The starting design was a 94-residue helical minibinder that rested its second, third and fourth helices against L-2-amino-thiazoline-4-carboxylic acid hydrolase from Thermodesulfobacteriota. All structures and binding effects described here were predicted, and none was measured.

Target sequence: MLARVYRVLCPQVGPEKALAVIRSAVEGAAEAAGREFAASAAEGPCLAHFATVVDRWREGNALEIEDLRVTERELSFRVTRCAYAELYRSMGLSETLAHTLSCSRDGAFVRGYHPGLRMEREGTIVEGHGSCRFRFLWVPSGD

Starting binder: LRRRIAAIYQRLLRLLRQAVAEPDLDRQGAIFEKIFGELEKLIQIVAENNNEGNPEQRQIRELALRAIASFLQKIAYEFFVKGGLEGHERFLRA

Computed backbone of the complex, before any changes:
Amino acid sequence: MLARVYRVLCPQVGPEKALAVIRSAVEGAAEAAGREFAASAAEGPCLAHFATVVDRWREGNALEIEDLRVTERELSFRVTRCAYAELYRSMGLSETLAHTLSCSRDGAFVRGYHPGLRMEREGTIVEGHGSCRFRFLWVPSGD
Amino acid sequence: LRRRIAAIYQRLLRLLRQAVAEPDLDRQGAIFEKIFGELEKLIQIVAENNNEGNPEQRQIRELALRAIASFLQKIAYEFFVKGGLEGHERFLRA
Repeated sequence: MLARVYRVLCPQVGPEKALAVIRSAVEGAAEAAGREFAASAAEGPCLAHFATVVDRWREGNALEIEDLRVTERELSFRVTRCAYAELYRSMGLSETLAHTLSCSRDGAFVRGYHPGLRMEREGTIVEGHGSCRFRFLWVPSGD
Repeated sequence: LRRRIAAIYQRLLRLLRQAVAEPDLDRQGAIFEKIFGELEKLIQIVAENNNEGNPEQRQIRELALRAIASFLQKIAYEFFVKGGLEGHERFLRA
């Protein structure tokens, strides 16, 4: 659906604007999902609750994860195999579109979750790296 | 043309509710094809209103683009983001 819409829209508005439409849709949906996940936290959003998302992201063997660490202020892990990246490659999607469909989603989900949650990422499998390293930090409230 | 965009958008919302409620994957796939057909109508409106010197065409074009983006966000929430790997693949290939 999204890739078909991109392909048909691209001749009409150009690749940059077509990608912006797709990015807006994906990020808006992911941000809404992040808010919904935060609302599921019985005692409110926190890093310990956020860390349970790893089980959701691994569902169906979607991710192979190594070096999982959880503390009061940091969640970190390395993704060594990503089924989403394999899917996008099998469909022949450009690196730019594949990044929009996956990596932009992660940042938007974090934004929807809580303003004190930060994400850092080194490398992506979509960009040809051997792994994606994620680090999530809980920054003390400074409202 | 604004009423036409609104009518297409309302049909898209009805089709989305049907797709979310549909347990049979073949029938759901057929609903996805109908959804894409309605989206193509919005894209055609974008294509037909390309005269940047005409303020009404600019307004219609932007309204159609916003309708596309707004609907894509709703369907992506249901199938692209909330779905597991299998649901994500099926929606992306649709």

The binder's second helix lay along the target's first, with binder Glu33 forming a salt bridge to target Arg4. Its third helix crossed an alanine-rich surface around target Ala29. Its fourth met target Tyr84 and Tyr88 and hydrogen-bonded to the backbone of the target's N-terminal Met1.

## Step 1: Positions 76 and 92

The binder's alanine 76 was changed to leucine and leucine 92 to phenylalanine. Ala76 had grazed target Ala25 and Ala29, while Leu92 lay against target Tyr88 and Met91. The pair made predicted binding weaker and was discarded. Leu76 reached target Leu2 and Val26, and Phe92 added target Leu101. Binder Phe80 lost those same Leu2 and Val26 contacts, suggesting crowding, though neither change was isolated.

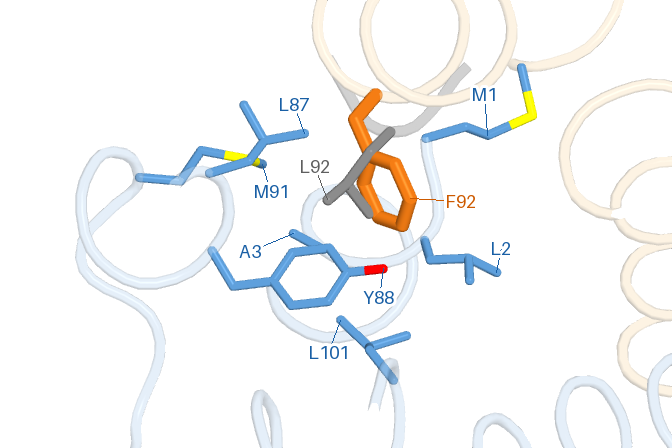
Leucine 92 (gray) to phenylalanine (orange), with target residues including Tyr88, Met91 and Leu101 in blue. These views use one predicted model apiece and draw its polar contacts as dashes; the text goes by what most predictions agree on, which may be fewer bonds.

## Step 2: Positions 36 and 92

Phenylalanine 36, which touched target Met1, Arg4 and Val5, was changed to leucine, and leucine 92 to isoleucine. This was expected to lower affinity, so the starting design stood. Leu36 lost target Val5, and although Ile92 touched more of the target, binder His88 and Arg93 lost hydrogen bonds to target Arg105 and Ser90. The losses may have outweighed the added packing.

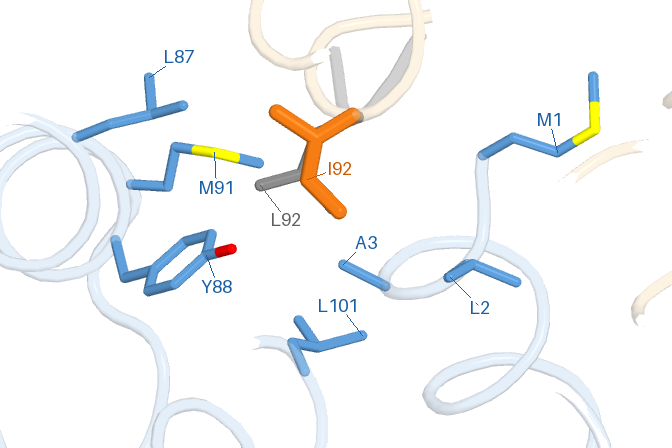
Leucine 92 to isoleucine, with target Leu87, Tyr88, Met91 and Leu101.

## Step 3: Position 91

Phenylalanine 91, whose ring lay on target Met1 and Leu2, was changed to valine. The computed outcome was an improvement, and this became the running best. Val91 kept the backbone hydrogen bond to Met1 but gave up the ring's packing. The contacts did not explain the gain, although a smaller residue might have accommodated the target's terminus more easily.

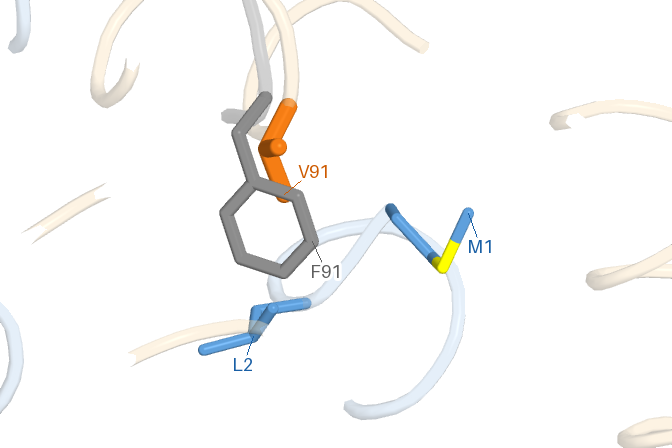
Phenylalanine 91 to valine, with target Met1 and Leu2.

## Step 4: Position 85

Leucine 85 was changed to proline. It had touched target Ala62, Ala83 and Tyr84, and its backbone hydrogen-bonded to that tyrosine. The change made modelled binding far weaker and was dropped. Pro85 lost both Ala83 and the hydrogen bond, the latter plausibly because proline has no amide hydrogen to donate.

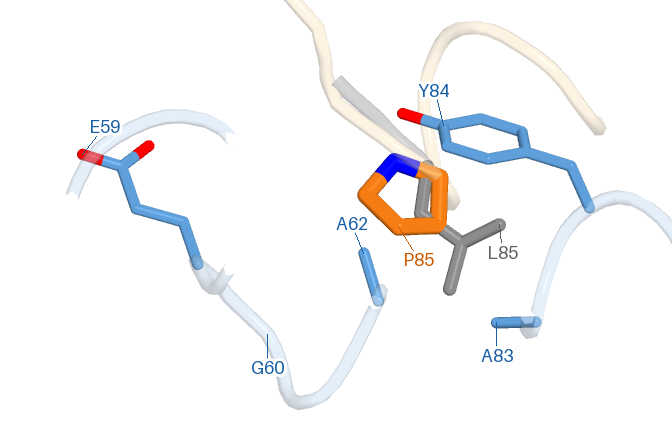
Leucine 85 to proline, with target Ala62, Ala83 and Tyr84.

## Step 5: Position 75

Changing isoleucine 75, which touched target Met1, to leucine was expected to lower affinity, and isoleucine stayed. Leu75 still met Met1, but binder Phe32 no longer did. The different branching may have disturbed the fit around the methionine in this version of the binder.

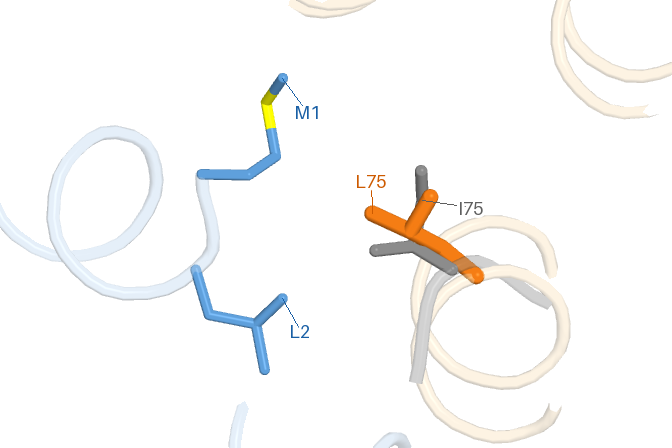
Isoleucine 75 to leucine, with target Met1 and Leu2.

## Step 6: Positions 75 and 77

Isoleucine 75 was changed to proline and tyrosine 77 to asparagine. Tyr77 had covered target Ala32 and Ala33 and hydrogen-bonded to target Glu36. The predicted outcome was a steep decline, and neither change was kept. Both new residues only skimmed the target, and the Glu36 bond vanished. Proline within the third helix probably also strained its backbone.

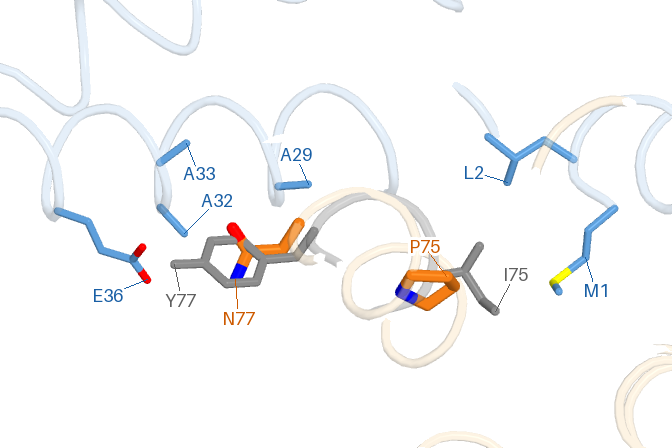
Isoleucine 75 to proline and tyrosine 77 to asparagine, with target Met1, Ala33 and Glu36.

## Step 7: Position 55

Proline 55, which had no lasting contact with the target, was changed to glutamate. This made predicted binding essentially no different, and proline stayed. Glu55 was likewise out of reach, which probably explained the indifference.

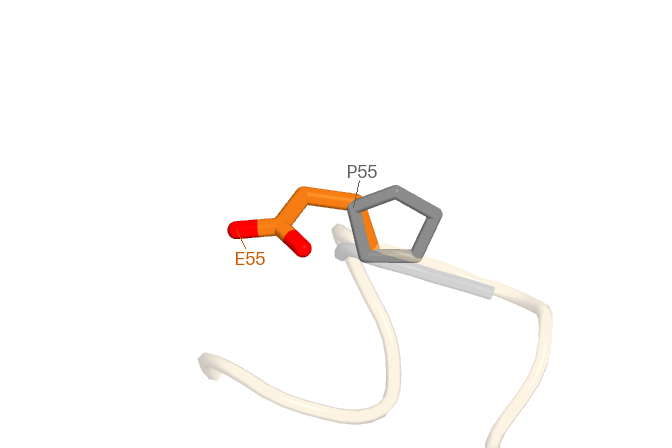
Proline 55 to glutamate, with no target residue near enough to draw.

## Step 8: Positions 85 and 92

Leucine 85 was changed to tyrosine and leucine 92 to glutamate. Leu85 had sat against target Ala62, Ala83 and Tyr84, and Leu92 against target Tyr88, Met91 and Leu101. The pair was expected to raise affinity greatly, and both joined Val91 in the running best.

Tyr85 added contact with target Leu87. Glu92 hydrogen-bonded to target Tyr88 and to the backbone of target Met1, Leu2 and Ala3, while binder His88 gained a bond to target Arg105. The first turn of a helix exposes unpaired amide hydrogens and carries partial positive charge, so a carboxylate capping it offered a likely explanation. This step alone could not divide the credit.

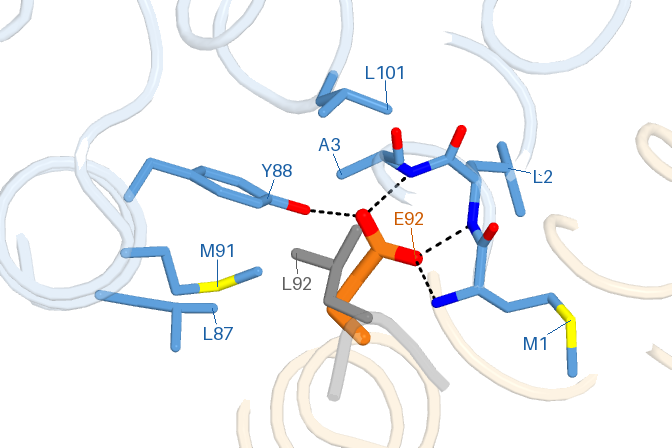
Leucine 92 to glutamate, with target Met1, Leu2, Ala3 and Tyr88.

## Step 9: Positions 85 and 92

Tyrosine 85, beside target Leu87, was changed back to leucine, and the capping glutamate 92 to methionine. The computed outcome was a decline, so the running best held. Leu85 lost Leu87 and the bond to target Tyr84. Met92 settled against target Met91 and Leu101 without glutamate's side-chain hydrogen bonds, suggesting that nonpolar packing was a poor substitute for the cap.

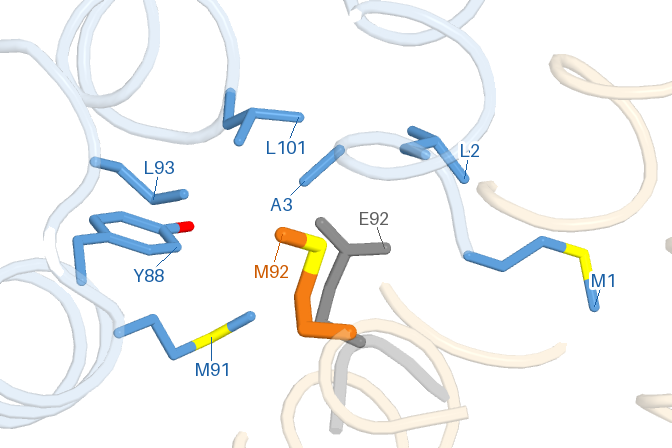
Glutamate 92 to methionine, with target Met1, Tyr88, Met91 and Leu101.

## Step 10: Positions 73 and 80

Glutamine 73 was changed to methionine and phenylalanine 80 to tryptophan. Gln73 had rested on target Ala25, Gly28 and Ala29, and Phe80 on target Leu2, Val26 and Leu101. The pair made little difference to modelled binding and was not adopted. Both replacements kept the same partners, so the larger ring apparently found nothing more to grip.

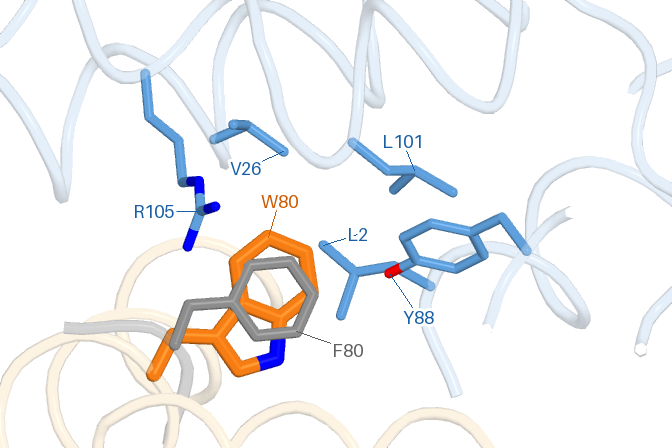
Phenylalanine 80 to tryptophan, with target Leu2, Val26 and Leu101.

## Step 11: Positions 72 and 92

Leucine 72, which touched target Leu2 and Val5, was changed to tyrosine, and the capping glutamate 92 to glutamine. This was expected to lower affinity sharply and was rejected. Gln92 kept side-chain bonds to target Leu2 and Tyr88 but lost those to Met1 and Ala3. Tyr72 bonded to the Leu2 backbone and reached target Ile22 and Ala25, while other third-helix contacts fell away. Lost charge, added bulk or both could have been responsible.

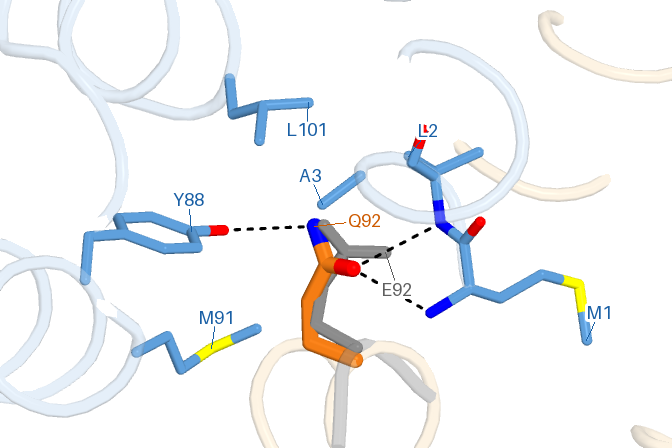
Glutamate 92 to glutamine, with target Met1, Leu2, Ala3 and Tyr88.

## Step 12: Positions 1 and 61

The binder's leucine 1 was changed to serine and arginine 61 to lysine. Leu1 had no stable target contact, whereas Arg61 hydrogen-bonded to the backbone of target Gln12. The predicted outcome was an improvement, and both changes were carried forward. Neither new residue held the target, but binder Asn50 took over the Gln12 bond. Its shorter side chain may have been less costly to immobilize, though the cause remained uncertain.

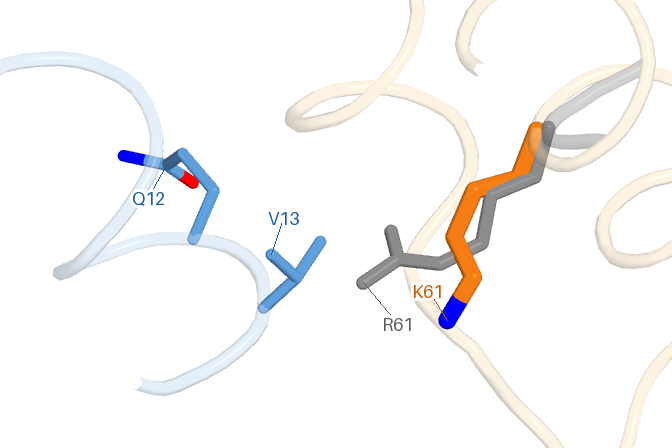
Arginine 61 to lysine, with target Gln12 and Val13.

## Step 13: Positions 75 and 85

Isoleucine 75, now against target Leu2, was changed to leucine, as was tyrosine 85, against target Tyr84 and Leu87. Together they made computed binding neither clearly stronger nor weaker, and were set aside. Leu75 made only glancing contact, and Leu85 lost Leu87 but kept its backbone bond to Tyr84. Tolerance of leucine at 85 hinted that Glu92 had supplied much of the gain in step 8.

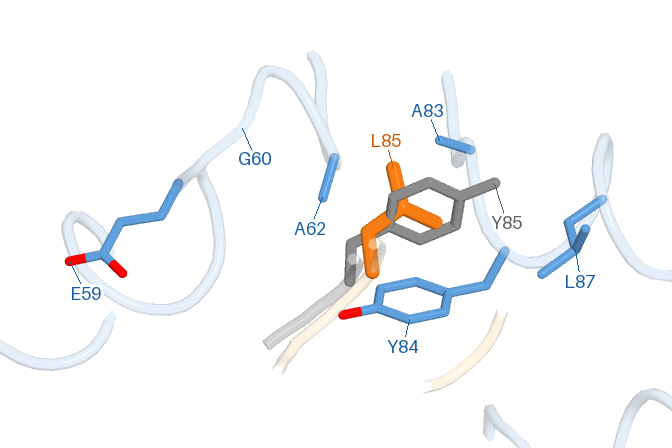
Tyrosine 85 to leucine, with target Ala62, Tyr84 and Leu87.

## Step 14: Positions 72 and 77

Leucine 72, on target Leu2 and Val5, and tyrosine 77, on target Ala33 and Glu36, were each changed to asparagine. This was expected to leave affinity roughly intact, and the running best stood. Asn72 retained only Leu2, and Asn77 merely brushed target Ala29. The lost contacts thus seemed dispensable, pointing to proline as the likelier problem in step 6.

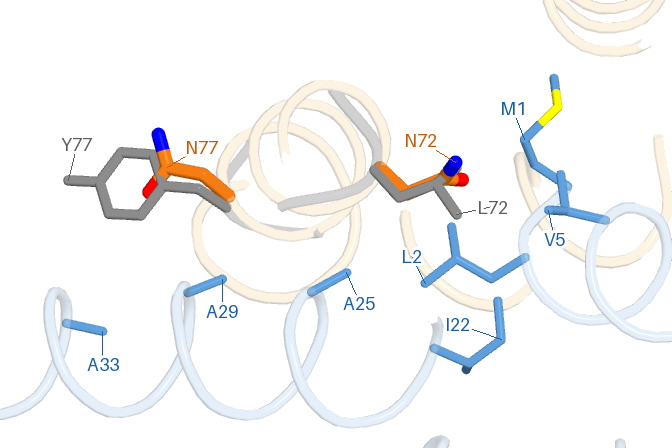
Leucine 72 and tyrosine 77 to asparagine, with target Leu2, Val5, Ala29 and Ala33.

## Step 15: Position 47

Alanine 47, next to target Gln12, was changed to aspartate. The modelled outcome was no appreciable change, and alanine stayed. Asp47 touched the same glutamine without forming a hydrogen bond, so its charge apparently went unused.

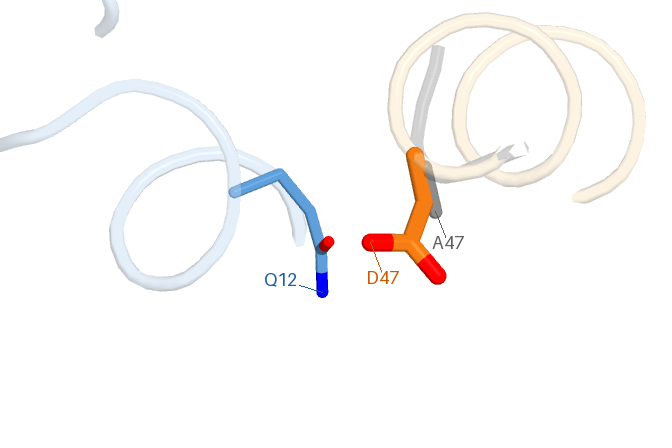
Alanine 47 to aspartate, with target Gln12.

## Step 16: Positions 72 and 80

Leucine 72 was changed to phenylalanine and phenylalanine 80 to methionine. Both had touched target Leu2, and Leu72 also target Val5. The pair made predicted binding weaker and was dropped. Phe72 reached target Ile22 and the Met80 backbone bonded to target Arg105, but binder Val91 lost its packing with target Met1. As in step 11, a ring at 72 may have shifted the fit, though it was never tested alone.

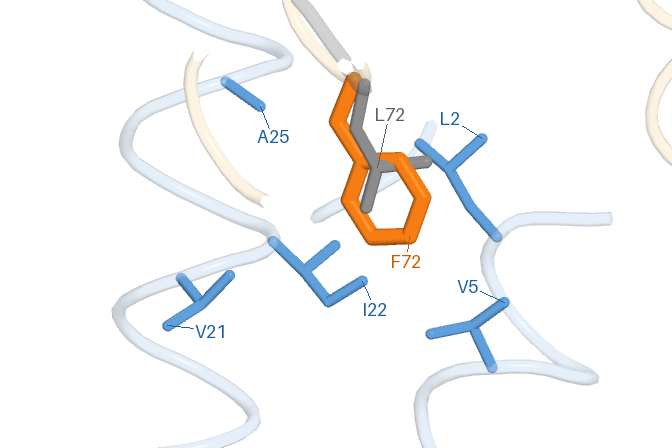
Leucine 72 to phenylalanine, with target Leu2, Val5 and Ile22.

## Step 17: Positions 85 and 89

Tyrosine 85 was changed to phenylalanine and glutamate 89 to arginine. Both had leaned on target Leu87. The pair was expected to leave affinity about the same and was not kept. Each retained its partners, although binder Glu92 lost its bond to target Tyr88. That bond, the hydroxyl at 85 and the charge at 89 all appeared inessential.

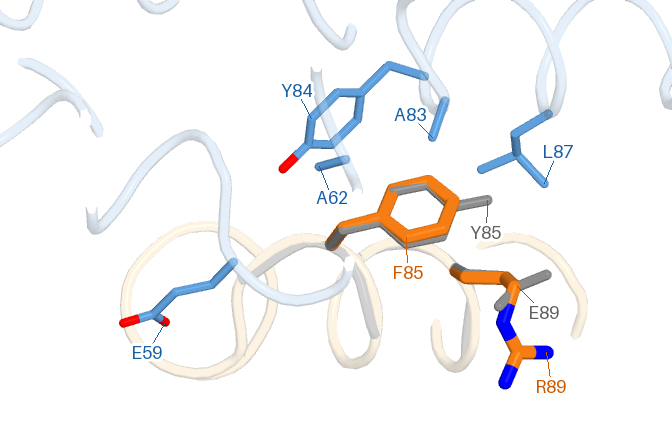
Tyrosine 85 to phenylalanine and glutamate 89 to arginine, with target Ala62, Tyr84 and Leu87.

## What the predictions favored

The best design came from step 12 and was predicted to bind far more strongly than the start, with a confidently modelled interface. It carried Ser1, Lys61, Tyr85, Val91 and Glu92.

Final binder: SRRRIAAIYQRLLRLLRQAVAEPDLDRQGAIFEKIFGELEKLIQIVAENNNEGNPEQRQIKELALRAIASFLQKIAYEFFVKGGYEGHERVERA

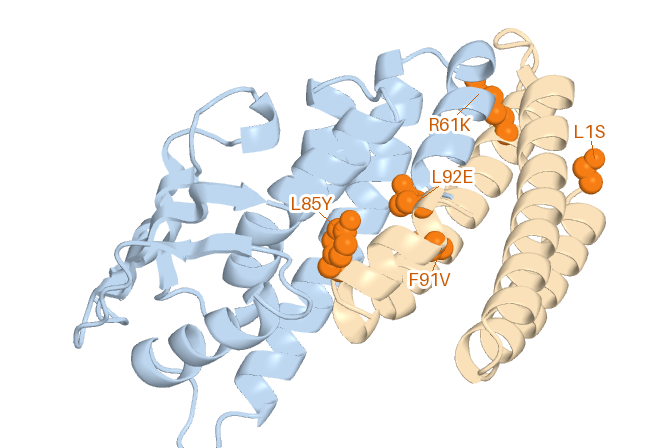
The final complex, with the target pale blue, the binder pale orange and side chains differing from the start as orange spheres.

The predictions favored a binder that enclosed the target's N-terminus. Glutamate at binder position 92 capped the exposed backbone, and valine was preferred to phenylalanine at 91. Nonpolar residues at 32, 35, 36, 39, 43, 65, 75 and 80 covered the target from Met1 to Val13, flanked by salt bridges from binder Glu33 and Glu62 to target Arg4 and Lys17, though most of these positions were never varied. Position 85 suited tyrosine, phenylalanine or leucine, with a backbone free to bond to target Tyr84. Binder positions 47, 55, 73, 77 and 89 appeared more permissive.

The predictions disfavored proline at 85 and probably at 75. On the less direct evidence of paired changes, they also argued against an aromatic ring at 72 and against giving up the carboxylate at 92.